# Mutations in a nanobody against a PepSY domain-containing protein

The starting design is a 120-residue nanobody (VHH) directed at a PepSY domain-containing protein from Alphaproteobacteria. All structures and outcomes here are computed predictions, not measurements.

Target sequence: MKKTLLAAIMMLAAVPAFAEPSCNPGAELTPIWQSIKTFEDEGGEVMSFKINGGGCYEIYGKVDGANMEVFFDPNTGEELDRIEA

Starting nanobody: QVQLQESGGGLVQAGGSLRLSCAASGSRSRFSIMGWYRQAPGKQRELLASITIARITDYADSVKDRFTISRDNAKNTVYLQINSLKPEDTAVYYCNSALLRRFGPPLDYWGQGTQVTVSS

Co-folded model of the target and the binder:
Amino acid sequence: MKKTLLAAIMMLAAVPAFAEPSCNPGAELTPIWQSIKTFEDEGGEVMSFKINGGGCYEIYGKVDGANMEVFFDPNTGEELDRIEA
Amino acid sequence: QVQLQESGGGLVQAGGSLRLSCAASGSRSRFSIMGWYRQAPGKQRELLASITIARITDYADSVKDRFTISRDNAKNTVYLQINSLKPEDTAVYYCNSALLRRFGPPLDYWGQGTQVTVSS
């Protein structure tokens, strides 16, 4: 059996577990409002903001009716990942 | 509702290149992973390339030297540059996006596909 066929059939059954990103905040962090602005510019409604246990900026908010956790690198201000909560 | 629209397909001679684009509309959400698949007649759909929000890429071995995936997060658009095309690259090319969920399966969205035909 070809690997591609097995991967396609098993994709729904083998949902990868989400792993939150790890961050290493440096001496100078990007302004938190940069991440907030990015989220709001896409139409997001911020419900809360924190620096999480992994050291990342984390926005919890709503996008198109879905609750989202969105993770940003505090050193660059760039989004690292997101997941629907 | 999210919709994905592919463009850039067509007829091209072997050795040629195309740049495929896929734009998300109806939502400004960024997706965790976007990717490109293809399906040739009589074959299963195969993953060619994927790219994360952080722009980390992954490629199928069969295409890694010839295809390049990129994304523009501000435009919610993913691209596939396909070079050195061969007749065996003839297929319908599909854009996919996935949103991971804490509980439940990922939400997958698919484009309608764009035909790439490579003549010898």

Numbering is sequential along each chain. The binder's three CDR loops gather around target residues E78 to E84. In CDR1, R30 pairs with target E79, and in CDR2, R55 pairs with target E78. In CDR3, L100 and R102 form backbone hydrogen bonds with target E84, while R102 also makes salt bridges to target E20 and E69.

Each candidate is compared with its parent, the best design so far. Mutations made together cannot be credited individually.

## R to W at position 101, P to L at position 105

Binder R101 rests against target E84, and P105 grazes target V15. The calculation disfavors the candidate, so the starting design remains the parent. No reliable pose emerges, leaving the cause unresolved.

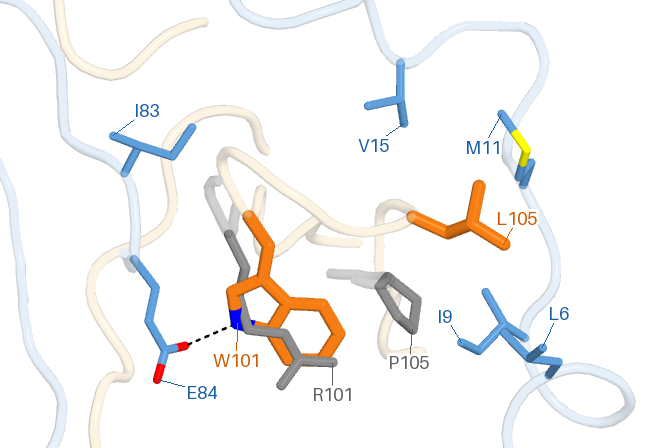
R to W at position 101 and P to L at position 105 near target V15 and E84, with old side chains gray, new ones orange and target residues blue. Dashes in these pictures mark polar contacts in a single prediction; the discussion ignores those that don't recur across predictions.

## R to K at position 30, D to Q at position 108

Binder R30 pairs with target E79 but lies against the positive target R82. D108 has no stable contact. This candidate ranks higher and becomes the parent. K30 reproduces the arginine's contacts, while Q108 and binder A98 now meet target V15. A neutral amide may suit that hydrophobic neighbor better than a carboxylate.

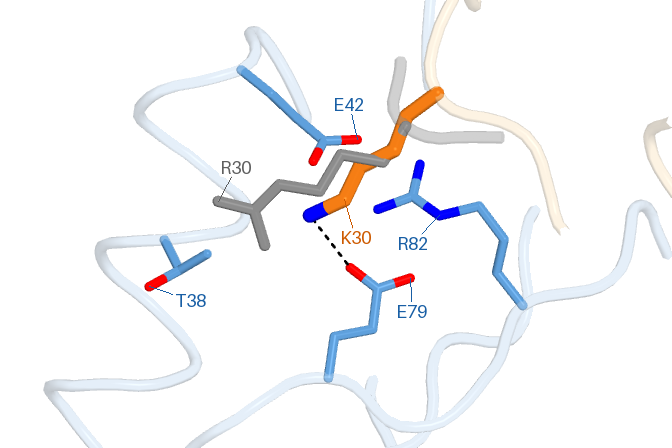
R to K at position 30, with target E42, E79 and R82.

## K to G at position 30, F to N at position 103

Binder K30 still sits between target E79 and R82, and F103 makes no lasting contact. The modelled interface improves, and both mutations are carried forward. G30 gives up the salt bridge, and N103 only brushes target A85. Binder S29, however, now engages target V63, D64 and R82. Removing a positive charge beside target R82 may let CDR1 settle there.

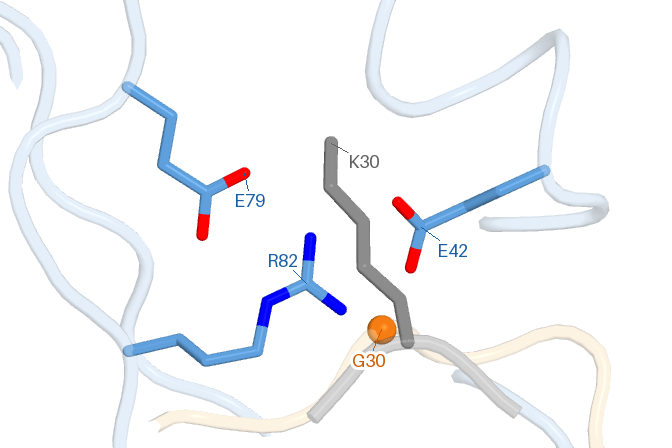
K to G at position 30, with target E42, E79 and R82.

## S to Q at position 29, I to N at position 53, N to G at position 103

Binder S29 touches target V63 and hydrogen-bonds to D64 and R82. I53 lies against target E79, D81 and R82, and N103 brushes target A85. The candidate comes out behind in the prediction and is dropped. Q29 gains packing but loses the bond to target D64, and G103 has no steady partner. N53 trades broad packing for a hydrogen bond to target E79, possibly a poor exchange.

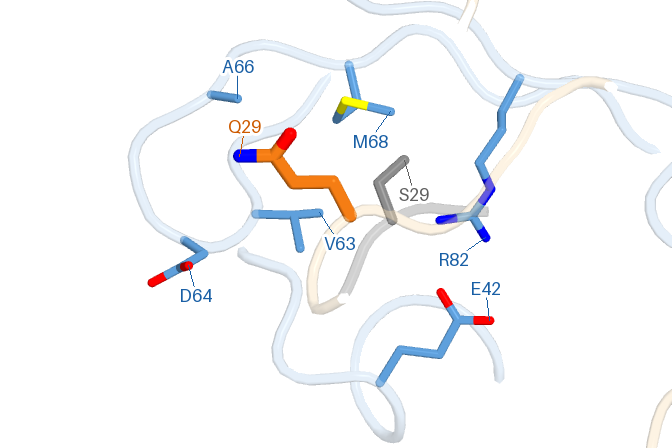
S to Q at position 29, with target V63, D64, M68 and R82.

## S to G at position 29, N to R at position 96, P to L at position 106

Binder S29 holds target V63, D64 and R82, N96 grazes target A13, and P106 covers target V15. The modelled interface deteriorates sharply, and the parent stays. The pose shifts, with R96 meeting target M10, L106 meeting target I9, and G29 keeping only a backbone bond to target R82. The larger CDR3 side chains may not fit the earlier arrangement.

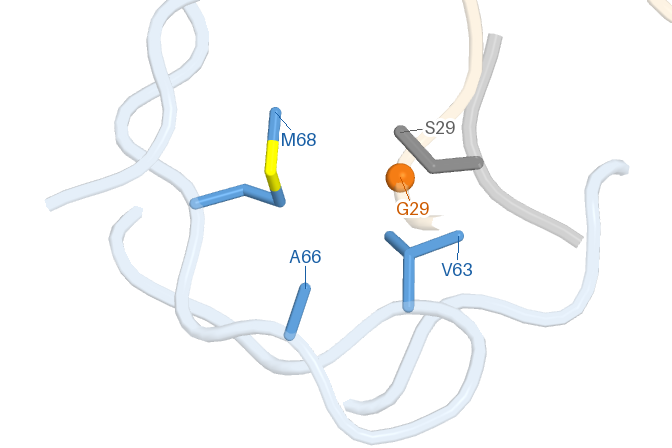
S to G at position 29, with the old binder laid onto the new pose beside target V63, A66 and M68.

## G to A at position 30, L to G at position 99, R to K at position 101

Binder G30 skims target E42 and R82, L99 lies on target M68 and R82, and R101 on target E84. These mutations are predicted to impair binding and are discarded. K101 still reaches target E84, but A30 and G99 have no steady contacts, and binder S29 loses target V63 and D64. Lost packing and a disturbed CDR1 are both plausible causes.

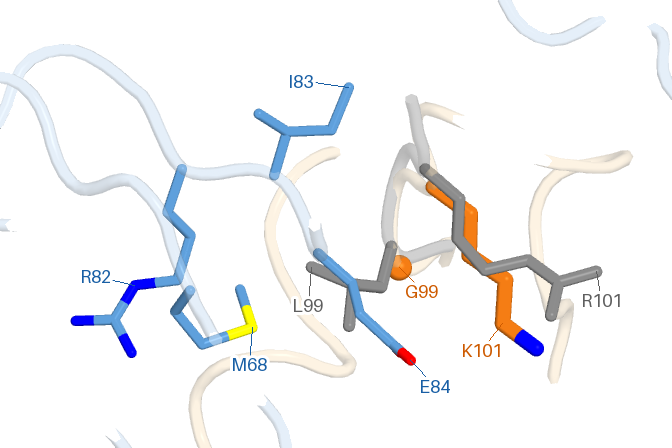
R to K at position 101 and L to G at position 99, with target M68, R82 and E84.

## S to G at position 29, L to F at position 99

Binder S29 links to target V63, D64 and R82, and L99 contacts target M68 and R82. The pair ranks lower, leaving the parent unchanged. G29 retains only glancing contacts, and F99 finds no stable partner. Glycine probably loosens CDR1, and the rigid ring seems unable to take over the leucine's packing.

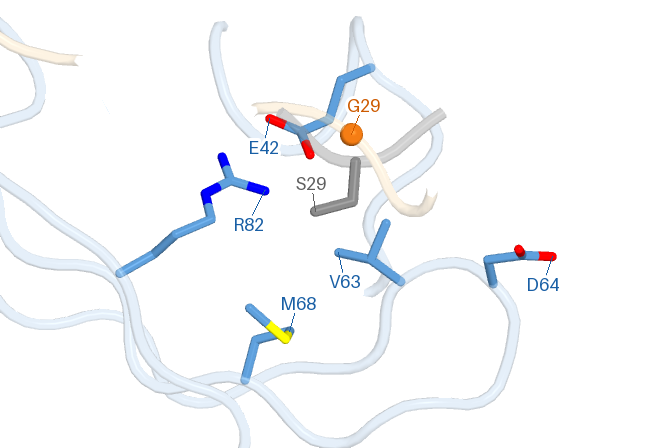
S to G at position 29, with target V63, D64 and R82.

## R to K at position 28, S to N at position 29, L to R at position 99

Binder R28 contacts target E42 and D64, S29 holds target V63, D64 and R82, and L99 meets target M68 and R82. The calculation favors this candidate, making it the new parent. K28 touches the target only lightly. N29 hydrogen-bonds to target R82 and the V63 backbone while packing against V63 and M68, and R99 forms a salt bridge with target E84. The amide's reach and the new charge pair may both help.

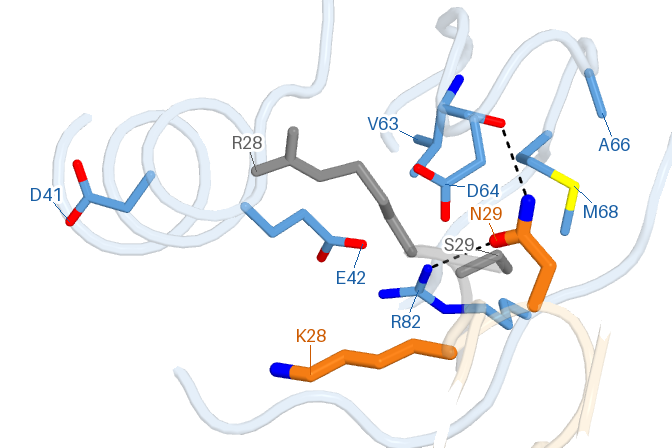
S to N at position 29 and R to K at position 28, with target E42, V63, D64, M68 and R82.

## N to E at position 29, Q to R at position 108

Binder N29 bonds to target V63 and R82, and Q108 rests on target V15. The candidate falls far behind in the prediction and is set aside. E29 loses the hydrogen bonds and approaches the negative target D64, while R108 scarcely reaches target V15. Charge repulsion and lost contacts probably combine.

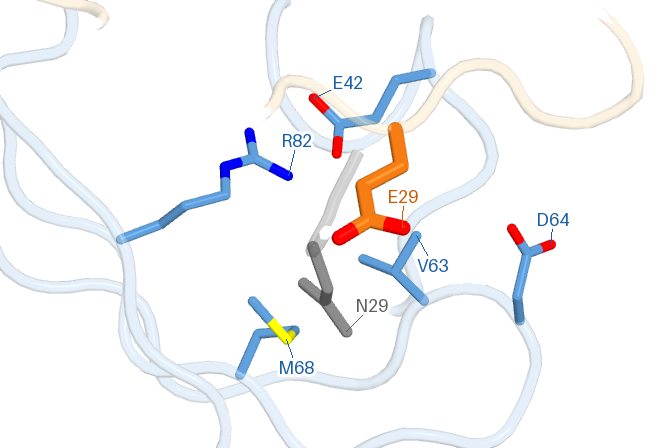
N to E at position 29, with the old binder laid onto the new pose beside target V63, D64 and R82.

## N to S at position 29, R to L at position 99, N to Y at position 103

Binder N29 bonds to target V63 and R82, R99 pairs with target E84, and N103 brushes target A85. This candidate ranks much lower, so the parent stands. S29 loses target V63, and Y103 adds no firm contact. L99 packs widely, against target M68 and R82 to E84, but forfeits the salt bridge. Packing apparently does not replace the polar contacts.

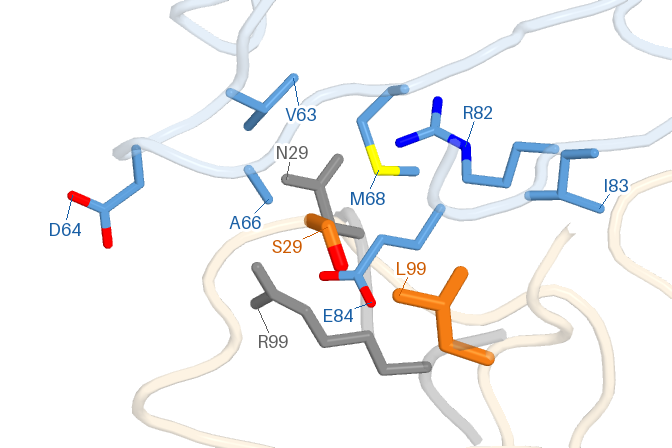
N to S at position 29 and R to L at position 99, with target V63, M68, R82 and E84.

## S to G at position 32, R to D at position 55

Binder S32 hydrogen-bonds to the backbone of target R82, and R55 pairs with target E78. The calculation strongly disfavors these mutations, and neither is kept. Both new residues lack steady contacts, probably because glycine has no hydroxyl and aspartate cannot pair with glutamate.

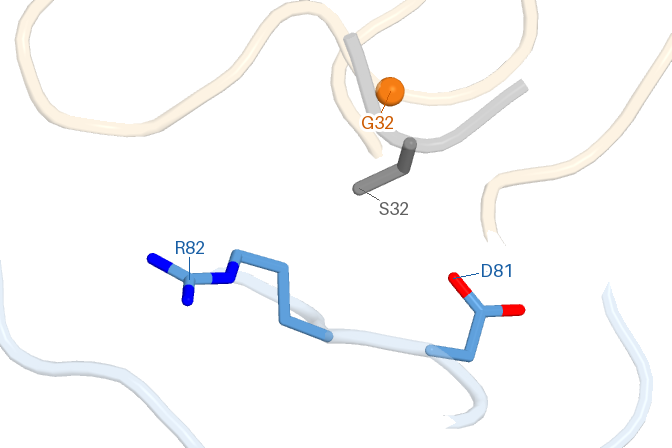
S to G at position 32, with target D81 and R82.

## R to D at position 55, R to K at position 101

Binder R55 pairs with target E78, and R101 rests on target E84. The modelled interface deteriorates, and the parent is retained. K101 preserves its contact, whereas D55 again has none. The missing salt bridge is a likely cost, even though binder K28 gains one with target E79.

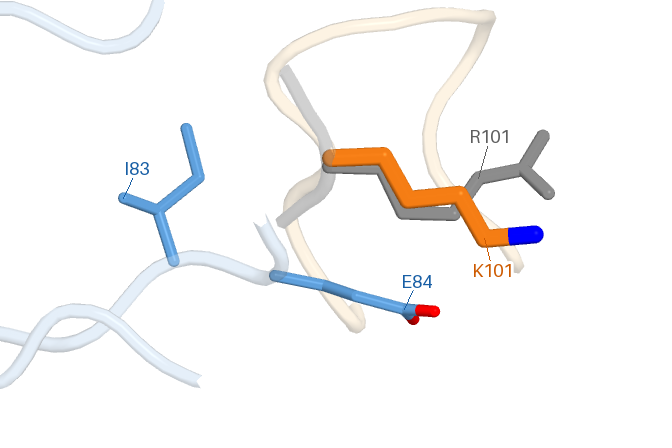
R to K at position 101, with target I83 and E84.

## A to G at position 54, L to F at position 100

Binder A54 touches target L80. L100 lies against target F18 and I83 and bonds through its backbone to E84. The pair is predicted to improve binding and is carried forward. G54 forms a backbone hydrogen bond with target L80, perhaps because losing the methyl group allows a closer approach. F100 keeps the leucine's contacts and adds target A17, plausibly filling the hydrophobic patch better. Binder K28 also pairs with target E79.

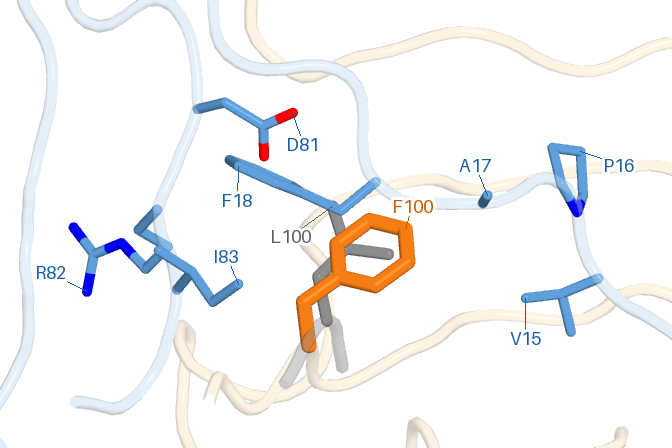
L to F at position 100, with target A17, F18 and I83.

## F to D at position 100, R to K at position 102

Binder F100 covers target A17, F18 and I83, and R102 pairs with target E20 and E69. The candidate ranks lower and is not adopted. Both backbone bonds to target E84 persist, but D100 loses target A17 and brings negative charge near target D81. K102 pairs only with target E69, suggesting that arginine's broader head spans the two acids better.

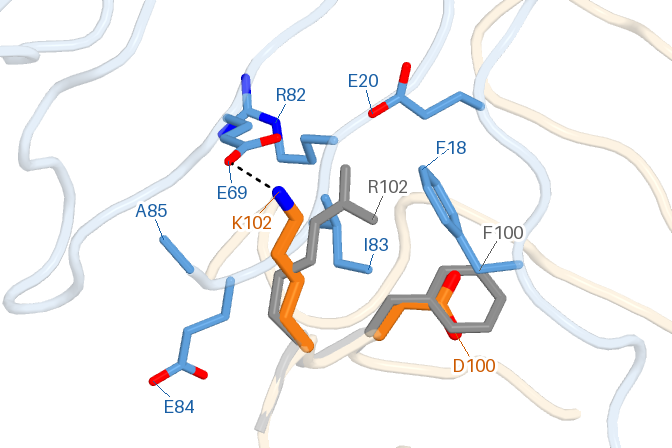
R to K at position 102 and F to D at position 100, with target F18, E20, E69 and I83.

## S to W at position 32, S to R at position 50

Binder S32 now hydrogen-bonds to target D81, and S50 grazes target P16. The candidate is disfavored by the calculation, and the parent stays. In a shifted pose, W32 lies on target M68 and R82 to E84, and R50 bonds to the backbone of target P16 and A17. Binder S27 and K28 lose target D64 and E79, respectively, so the added bulk may displace CDR1.

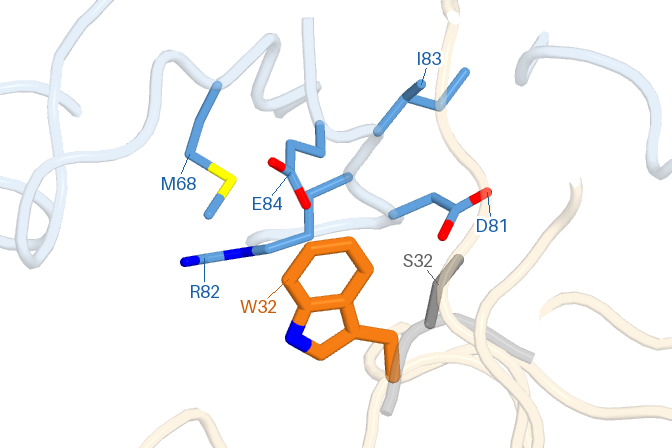
S to W at position 32, with target M68, D81, R82, I83 and E84.

## F to V at position 100, Q to I at position 108

Binder F100 covers target A17, F18 and I83, while Q108 touches target V15 and bonds to the A13 backbone. These mutations are predicted to impair binding substantially and are dropped. V100 no longer reaches target A17, and I108 keeps target V15 but loses the hydrogen bond. Hydrophobicity alone appears insufficient without the ring's reach or the amide's bonding.

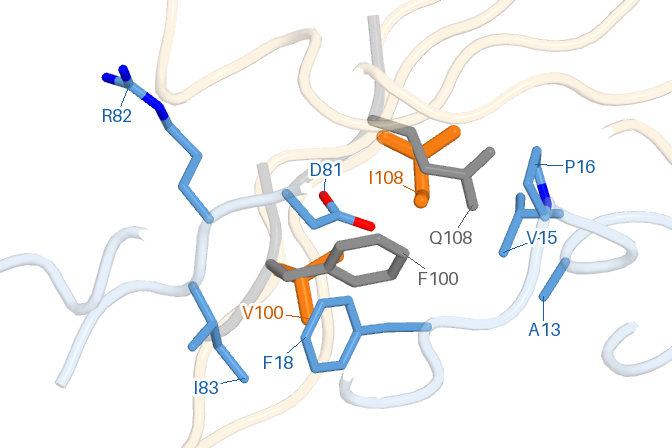
F to V at position 100 and Q to I at position 108, with target A13, V15, F18 and I83.

## R to G at position 55, R to E at position 102

Binder R55 pairs with target E78, and R102 with target E20 and E69. The candidate comes out far behind in the prediction, so the parent remains. Its pose is too uncertain to assign contacts, but removing both arginines and adding an acid plausibly conflicts with this negative surface.

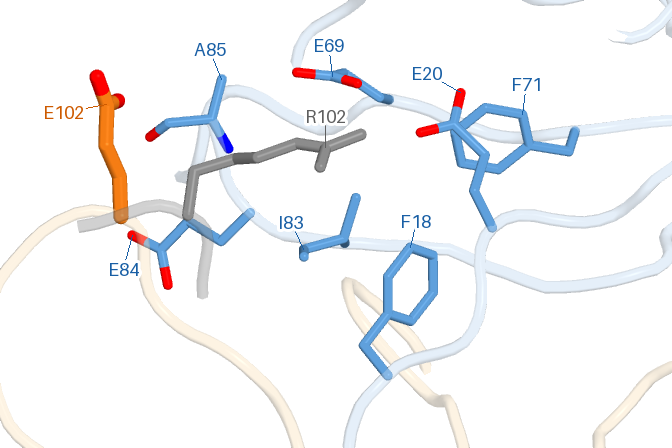
R to E at position 102, with the variant laid onto the earlier pose beside target E20, E69 and E84.

## I to W at position 33, N to D at position 103

Binder I33 rests on target P16, and N103 brushes target A85. The ranking is essentially unchanged, and the parent is kept. W33 adds target V15, while D103 has no steady contact. Gains may be offset by losses elsewhere, including the bond from binder Y37 to target A14.

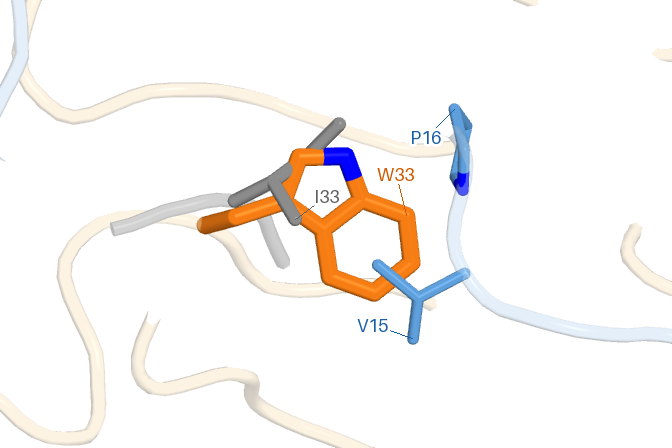
I to W at position 33, with target V15 and P16.

## The final design and the target's preferences

The best design is the candidate that introduces G54 and F100. It also carries K28, N29, G30, R99, N103 and Q108, ranks far above the starting design, and has a confidently predicted interface.

Final nanobody: QVQLQESGGGLVQAGGSLRLSCAASGSKNGFSIMGWYRQAPGKQRELLASITIGRITDYADSVKDRFTISRDNAKNTVYLQINSLKPEDTAVYYCNSARFRRNGPPLQYWGQGTQVTVSS

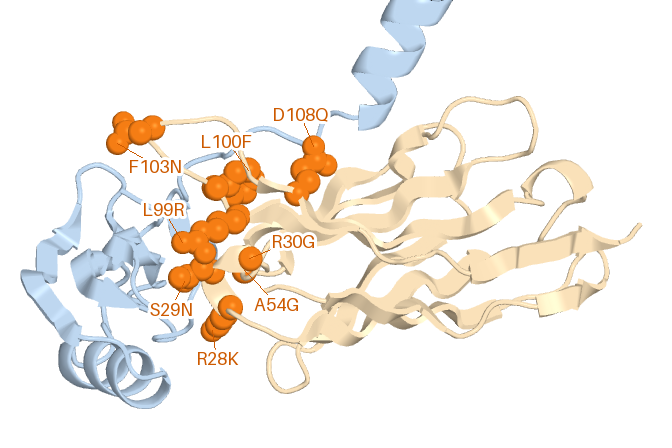
The final complex, with the target pale blue, the binder pale orange and side chains that differ from the start as orange spheres.

The predictions favor a binder that follows the target's L80 to E84 strand, making backbone hydrogen bonds from binder G54 and from positions 100 and 102. They favor arginines at binder position 55 for target E78, position 99 for target E84, and position 102 for target E20 and E69. Every candidate that replaces binder R101 also ranks lower, although that mutation is never isolated.

On the hydrophobic side, the favored residues are phenylalanine at binder position 100, against target A17, F18 and I83, and glutamine at position 108, which both touches target V15 and bonds to A13. In CDR1, the predictions favor compact residues: asparagine at 29 for target V63 and R82, glycine at 30, and serine at 32 for target D81.

The calculation tends to disfavor acids at binder positions 29, 55, 100 and 102, glycine where a side chain holds a contact, and added bulk at positions 32, 50, 96 and 106 that accompanies a shifted pose. Because every candidate combines mutations, these preferences remain inferences.